Client: Which surface does this 93-residue minibinder cover on its target, a lipocalin/cytosolic fatty-acid binding domain-containing protein from Obtectomera?

Target: MAYLGKQYKYVRSENFEEFVNSCGLSEEQAKGYINFKPCQKLMKDGDRYVYTTTSDQWNRELVFKSGVEFDERIGDFDSKTVITVDGNVMTQVQKFDDGKVITFKREFNGNDLVVTITNSSWDGVAKRFYKV

Starting binder: SLAELARRTEAAAEELAAKVENLPDEAVFKDSIELGDYVVSIEKYKGGTVELSLREKATGKPVFVLRGRKVISLKEYVERLGRFVRNTSLFEQ

Here is the predicted structure of the unmutated complex.
């Protein structure tokens, strides 16, 4: 998998502000997410993956096995999250207690990364674009 | 020194990790240790997920977060935080 270990830098978004506003976050939290433009990297370590997001002030590491549920906290909301890696596609599904489902589909195509984002409570589609 | 900060951070993380090491998956736990201008925190979720973080004390802003469920040993949590502290320009003078 040639995309593993490459650092993908933020380029631009489509409808991302609308997506963030659909999430029920406070105005301050929403502004934080809208302005959050980290680099992304996925590494494989045996039967598990390390997903890293990095900015000049933040480093976040998430270690997961494909298909194995874990807990996330998003703003004031808790999610049961599953990430699956299948070829060049990494799909993250966040399920919240109120039945809301948010999905991030990350497609690694050579030096390009496209993230497609949906929210079950919102009828739009957002995208974020990254490149090496 | 950066080496001393890393060592103190690792020691705090080890102390916190010991408190969650044998907790059942359904247990919830939070604790933290202050180290100067920073706070090392651990949080265990009801499903067995563990998060280890380093935050700025004054703002609460995280500078390092490591999360996983049953795929990371507590020793590895400590090692990854220590490596972050030793290798990050955020702490260089």
């Amino acid at each position: 998998m040639a995309y593993l270990g490459k650092q993908y830098k933020y380029v631009r978004s489509e409808n991302f502000e609308e997506f963030v506003n659909s999430c029920g976050l406070s105005e301050e939290q929403a502004k934080g997410y809208i302005n959050f433009k980290p680099c992304q990297k996925l590494m494989k370590d045996g039967d598990r993956y390390v997903y890293t997001t990095t900015s000049d002030q933040w480093n976040r590491e998430l270690v997961f096995k494909s298909g194995v549920e874990f807990d996330e906290r998003i703003g004031d909301f808790d999610s049961k999250t599953v990430i699956t890696v299948d070829g060049n596609v990494m799909t993250q599904v966040q399920k919240f207690d109120d039945g809301k489902v948010i999905t991030f589909k990350r497609e690694f195509n050579g030096n390009d990364l496209v993230v497609t984002i949906t929210n079950s409570s919102w009828d739009g589609v957002a995208k974020r674009f990254y490149k090496v | 020194s950066l080496a001393e900060l890393a060592r103190r951070t690792e020691a705090a993380a080890e102390e916190l990790a010991a408190k969650v090491e044998n907790l059942p998956d359904e247990a919830v736990f939070k604790d933290s240790i202050e180290l100067g201008d920073y706070v090392v925190s651990i949080e265990k979720y009801k499903g067995g997920t563990v998060e280890l973080s380093l935050r700025e004390k004054a703002t609460g802003k995280p500078v390092f977060v490591l999360r996983g469920r049953k795929v990371i040993s507590l020793k590895e949590y400590v090692e990854r935080l220590g490596r972050f502290v030793r290798n990050t320009s955020l702490f260089e003078q």

Consultant: It covers a patch of beta strands and loops. The binder's fourth strand pairs with the backbone of target N59, E61 and V63. Its second helix faces target D45, R48 and E61, and its second and third strands reach target D71. All structures and binding changes here are computed, with nothing measured in a lab.

Client: The starting design is the running best. Evaluate the effect of F64V and G68N on predicted affinity.

Consultant: Predicted affinity falls sharply. Both are in the fourth strand, where F64 rests against target E61 and G68 grazes target V63. Valine shrinks one side chain and asparagine adds another, but the variant has no reliable placement to show which matters.

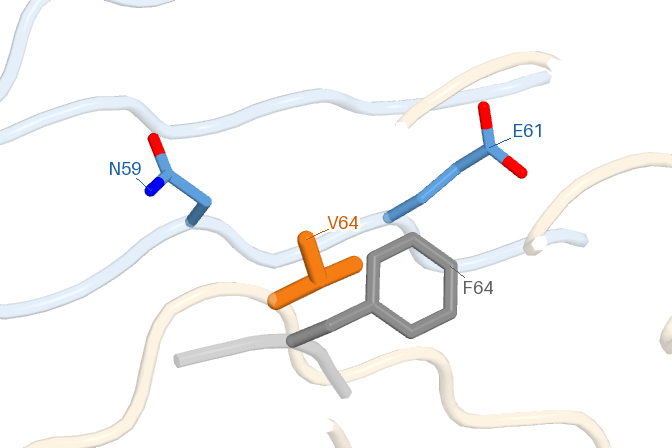
F64V near target N59 and E61, with the old side chain gray, the new one orange and target residues blue. The close-ups each come from a single predicted structure, whose polar contacts are dashed; the description keeps to bonds found in a majority of the models.

Client: True or false: with I72F and F84L, the binder is predicted to bind less well than the running best.

Consultant: True, it is predicted to bind far less well. Loop residue I72 touches target V63, and F84, in the second helix, touches target N59. A ring at 72 may crowd that contact, but the docking is too uncertain to blame either edit.

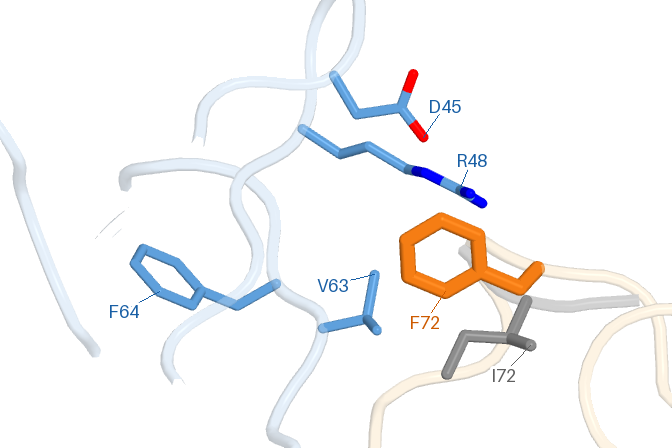
I72F, laid onto the earlier design's pose, with target D45, R48, V63 and F64.

Client: Is K61E with L66Y an upgrade?

Consultant: No, a large predicted downgrade. In the fourth strand, K61 hydrogen-bonds to target Q57 and L66 leans on target E61. Glutamate reverses a charge beside an acid-rich surface and tyrosine adds bulk. Either could interfere, though no dependable new contacts emerge.

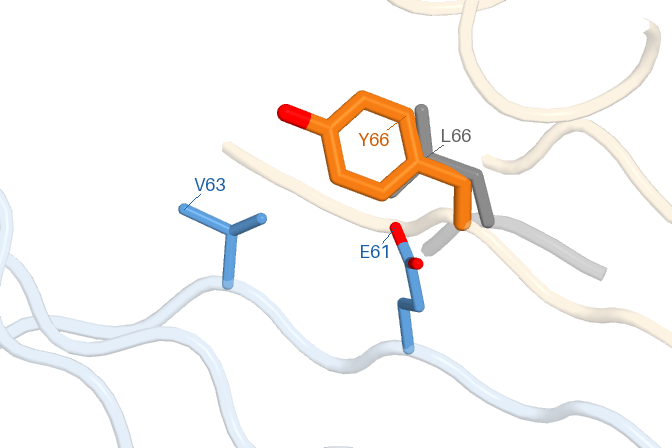
L66Y with target E61 and V63.

Client: Is the V65H, G68W version a better binder than the running best?

Consultant: No, it is predicted to be much poorer. V65 pairs through its backbone with target N59 and E61 and touches target R60. Histidine favors strands less than valine does, and tryptophan puts a large ring where glycine skims target V63. The pairing may suffer, but the model cannot settle on an arrangement.

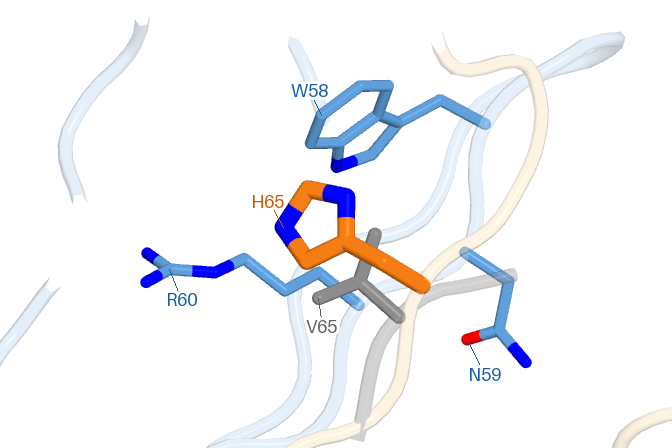
V65H with target W58, N59 and R60.

Client: Would the binder bind better or worse after Y45H and F84D?

Consultant: Much worse, by prediction, with no clear docking. Y45, in the second strand, lies against target D71, and F84 against target N59. Histidine offers a smaller ring, while aspartate puts a charge near target E61, where repulsion is plausible.

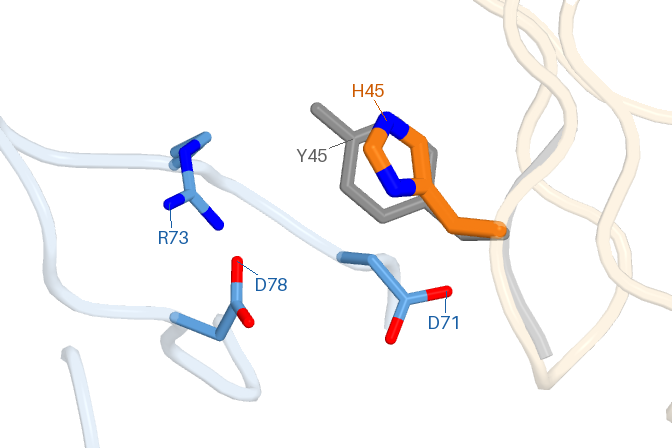
Y45H, laid onto the earlier design's pose, with target D71, R73 and D78.

Client: Does R80M with L90E help or hurt?

Consultant: It hurts predicted binding badly, leaving the placement in doubt. R80, in the second helix, forms a salt bridge with target E61, although it also sits near the like charge of target R48. Methionine cannot make that bridge, and glutamate puts a charge where loop residue L90 nestles against target Q57.

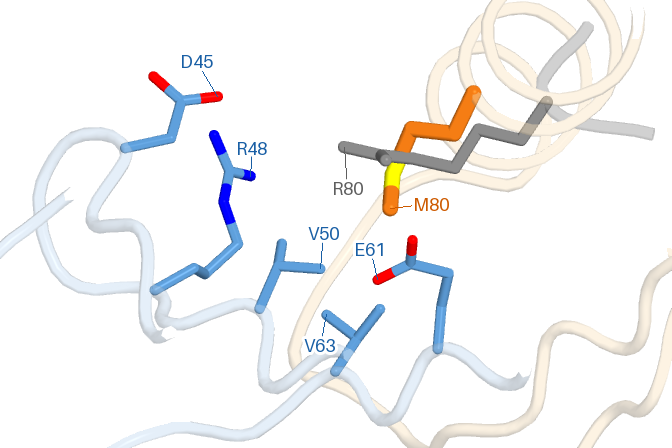
R80M with target D45, R48, V50, E61 and V63.

Client: What do F64Y and V71Q do to affinity?

Consultant: Predicted affinity decreases. Loop residue V71 touches target V63 and K65, and its backbone hydrogen-bonds to target R48. Longer, polar glutamine may fit there poorly, but tyrosine also adds a hydroxyl near target E61, and the variant's contacts are unresolved.

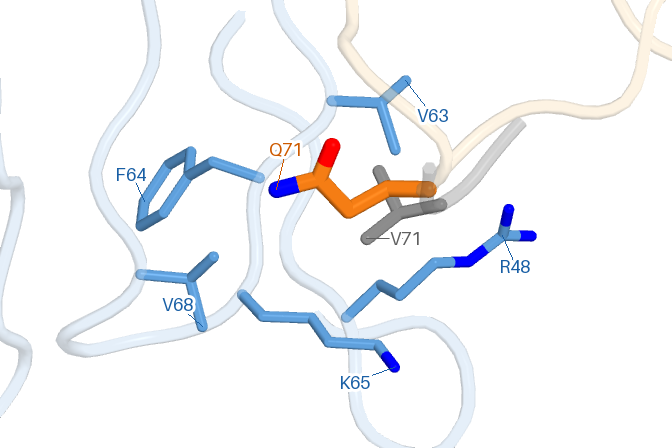
V71Q with target R48, V63, F64, K65 and V68.

Client: True or false: V65I with R80Y weakens predicted binding.

Consultant: True, the expected loss is large and the fit uncertain. Isoleucine is a modest enlargement beside target R60, whereas tyrosine cannot form a salt bridge with target E61. Both replacements of R80 remove its charge, suggesting that it matters, though neither comes alone.

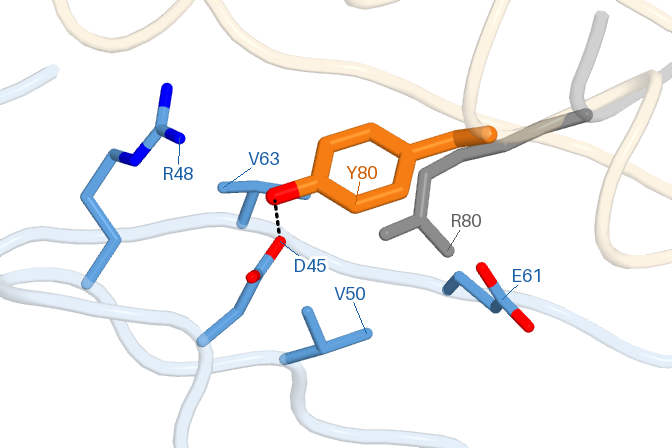
R80Y with target D45, R48, V50, E61 and V63.

Client: Are L66Q and G68L an upgrade?

Consultant: No, a steep downgrade in the prediction. The leucine against target E61 turns polar, and the glycine by target V63 gains a bulky side chain. Without a trustworthy complex, the cause stays open.

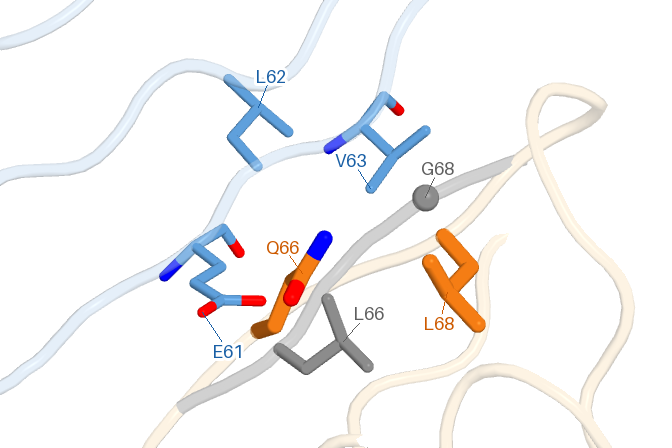
L66Q and G68L, laid onto the earlier design's pose, with target E61, L62 and V63.

Client: Does the Y45W, P62N version outdo the running best?

Consultant: No, it is a far poorer binder as modelled. Tryptophan enlarges the ring against target D71, and asparagine replaces a fourth-strand proline that brushes target Q57 and W58. No firm binding mode appears to explain the drop.

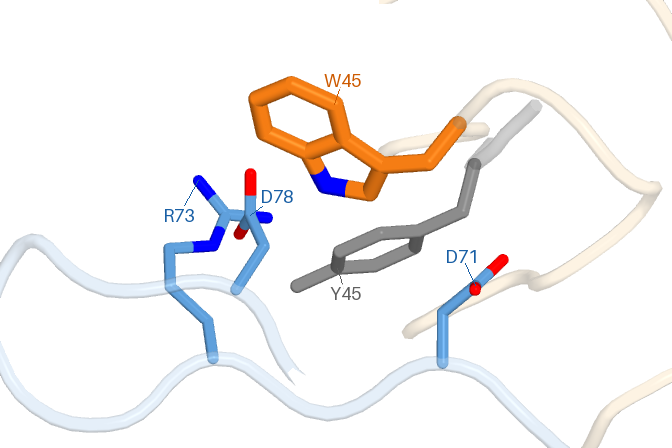
Y45W with target D71, R73 and D78.

Client: Better or worse after Y45W and K61R?

Consultant: Far worse, the model predicts, again with uncertain docking. Arginine keeps the charge of the lysine that bonds to target Q57. Y45W is common to this variant and the previous one, so its bulk by target D71 is a suspect, though never isolated.

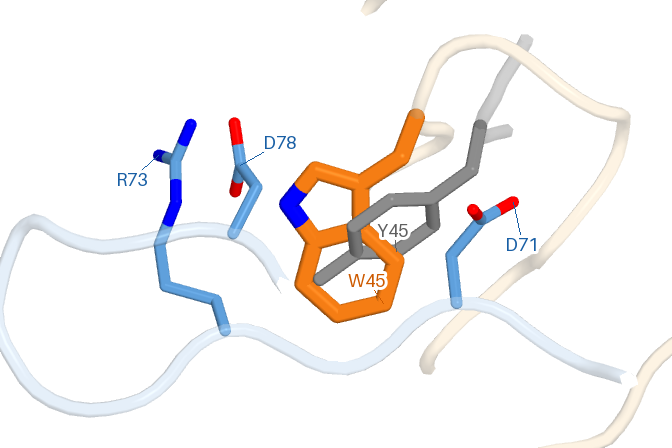
Y45W beside target D71, R73 and D78.

Client: Do R69T and V71N help or hurt?

Consultant: They hurt, by prediction. At loop position 69, threonine still touches target F70 but lacks arginine's hydrogen bond to the backbone of target E69. N71 only skims target K65, losing valine's contact with target V63 and its backbone bond to target R48. Binder T49 also loses its bond to the side chain of target D71. Together with V71Q, this suggests that position 71 prefers a nonpolar residue.

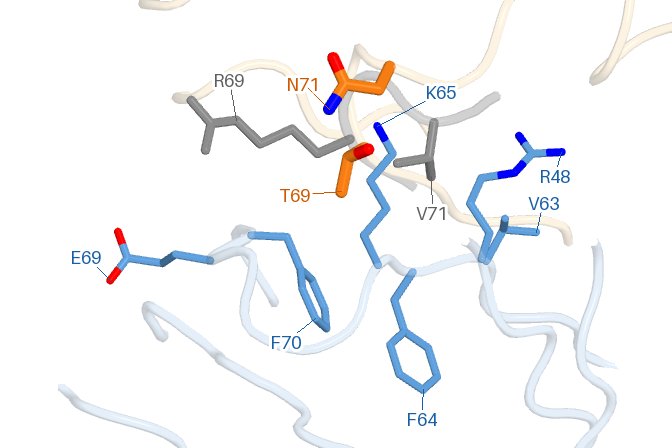
V71N and R69T with target R48, V63, F64, K65, E69 and F70.

Client: Evaluate the effect of F64M and R69N on affinity.

Consultant: Computed affinity drops. Flexible methionine replaces the ring against target E61, and asparagine may be too short to reach the backbone of target E69 from position 69. That is conjecture, since the new interface is ill defined.

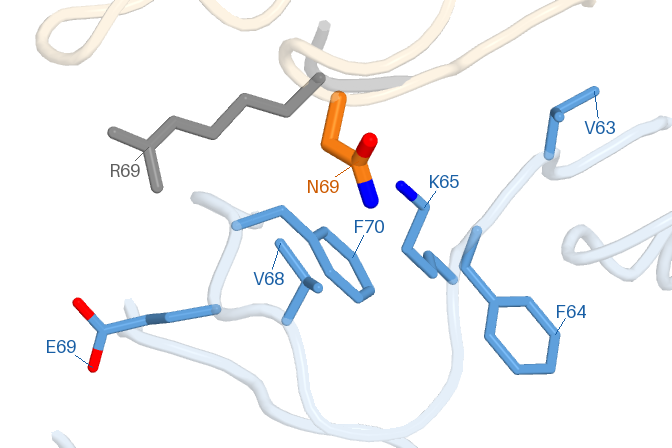
R69N with target V63, F64, K65, V68, E69 and F70.

Client: True or false: with P62M and G68N, predicted binding falls below the running best.

Consultant: False, it is predicted to bind better, and this variant becomes the running best. The binder shifts. Where P62 only brushes the target, M62 makes backbone hydrogen bonds with target Q57 and N59. Proline lacks the backbone NH that strand pairing uses, so replacing it plausibly allows a new register. Binder F64 takes over pairing with target N59 from binder V63 and V65, and meets target W58 and R60. N68 moves against target F70, while binder T49 loses its bond to the side chain of target D71. Since P62N and G68N each appear in an earlier losing pair, the combination seems to matter.

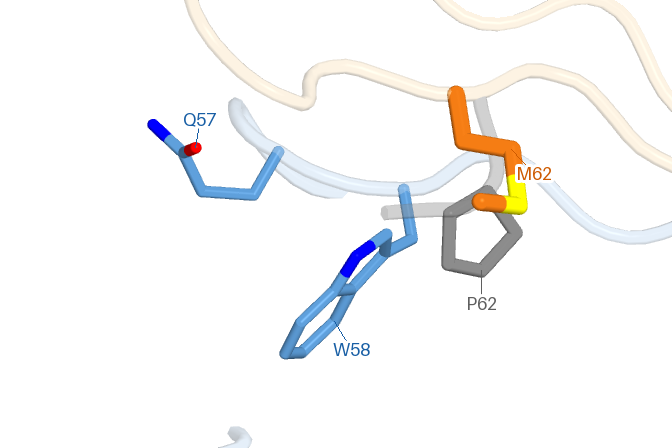
P62M with target Q57 and W58.

Client: On that new running best, are G47H and L90D an upgrade?

Consultant: No, a large predicted downgrade, with no convincing placement. Loop residue G47 lies just beside target D71, perhaps with little room for histidine. L90 now rests against target D56, Q57 and N59, so an aspartate there could be repelled by target D56.

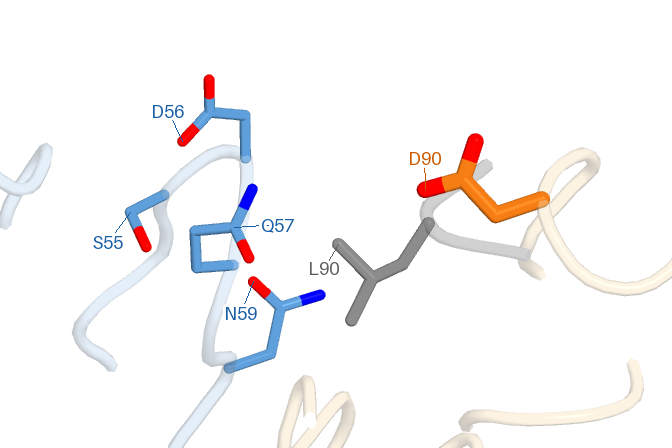
L90D, laid onto the earlier design's pose, with target S55, D56, Q57 and N59.

Client: Is the R67G, F84L version better than the running best?

Consultant: Yes, it is predicted to be much the better binder, and both edits carry forward. In the shifted pose, R67 has no consistent partner. G67 lightly touches target L62 and V63, and binder L66 gains backbone pairing with target V63, so removing the long side chain may let the strands close together. L84 keeps the contact with target E61 but gives up phenylalanine's contacts with target T52 and R60. Neither edit can take sole credit.

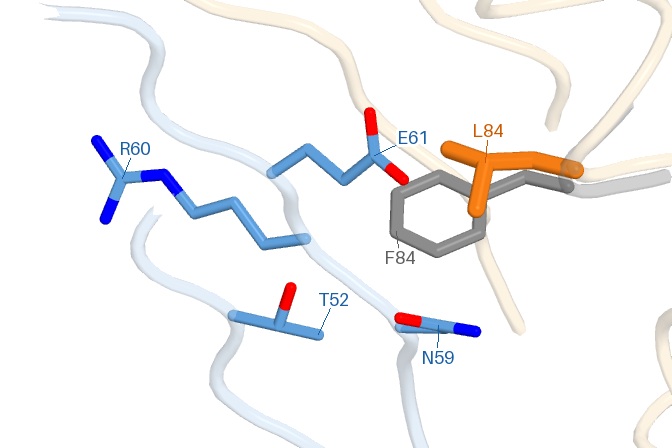
F84L with target T52, N59, R60 and E61.

Client: Would binding be better or worse after E43T and G67Q?

Consultant: Worse, the prediction says. Threonine in the second strand loses E43's salt bridge with target R73. Q67 presses against target V63, but binder L66 loses its pairing with that residue and its contact with target L62, and binder V71 parts from target K65. This fits the idea that a long side chain at 67 obstructs pairing, though the missing bridge may also count.

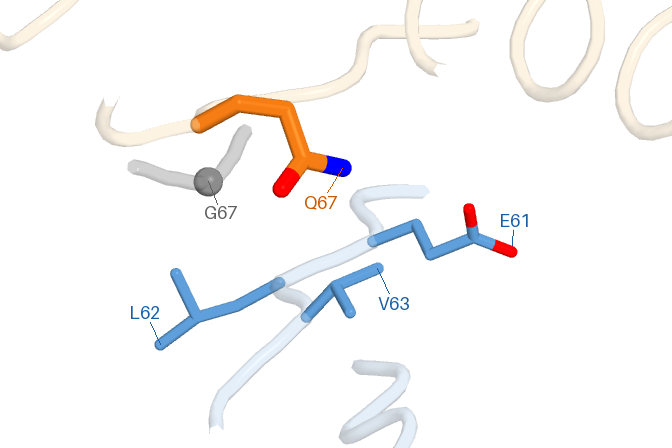
G67Q with target E61, L62 and V63.

Client: Does V28P with F64V help or hurt?

Consultant: It helps predicted binding, and both edits are kept. Loop position 28 has no lasting target contact before or after. V64, a good strand former, retains phenylalanine's contacts with target W58 and R60 and its pairing with target N59 and E61. Elsewhere, binder Y45 reaches target D78, and binder T49 and the backbone of binder G47 gain hydrogen bonds to target D71. The contacts do not reveal which edit brings this about. F64V also belongs to a losing pair on the starting design, so context appears to matter.

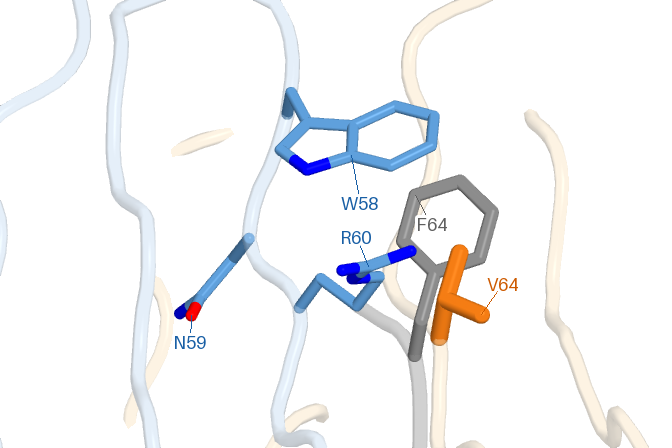
F64V with target W58, N59 and R60.

Client: Which design is best overall?

Consultant: This last variant, carrying V28P, P62M, F64V, R67G, G68N and F84L. It is predicted to bind far better than the start, with a confidently modelled interface.

Final binder: SLAELARRTEAAAEELAAKVENLPDEAPFKDSIELGDYVVSIEKYKGGTVELSLREKATGKMVVVLGNRKVISLKEYVERLGRLVRNTSLFEQ

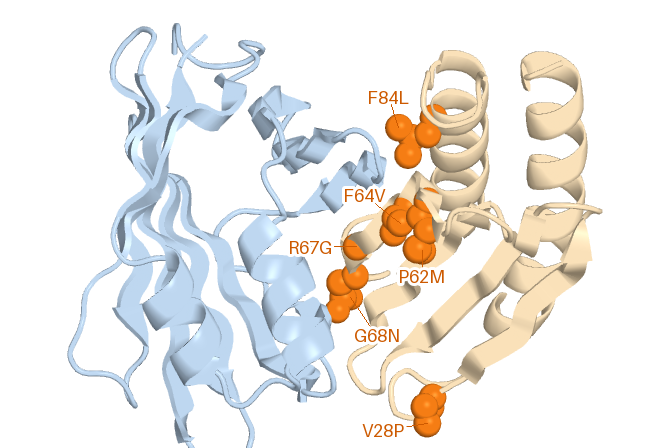
The whole final complex, with the target pale blue, the binder pale orange and side chains that differ from the start as orange spheres.

Client: What does this target want from a binder?

Consultant: The predictions favor a strand that pairs with the backbone of target Q57, N59, E61 and V63 through binder M62, V64 and L66. That goes with a free backbone NH at binder position 62, glycine at 67, and N68 meeting target E69 and F70.

Around the strand, they favor nonpolar binder residues: V71 and I72 against target V63, L84 by target E61, and L90 by target D56, Q57 and W58. Binder Y45, G47 and T49 gather around target D71 with a ring, a backbone bond and a hydroxyl. Complementary charges join binder E43 to target R73, binder E76 to target R48, and binder R80 to target D45 and E61.

On the binder, the predictions argue against long side chains at 67, polar amides at 71, acids at 84 or 90, tryptophan at 45, and losing the charge at 80. These cautions are tentative, because every variant changes two positions at once.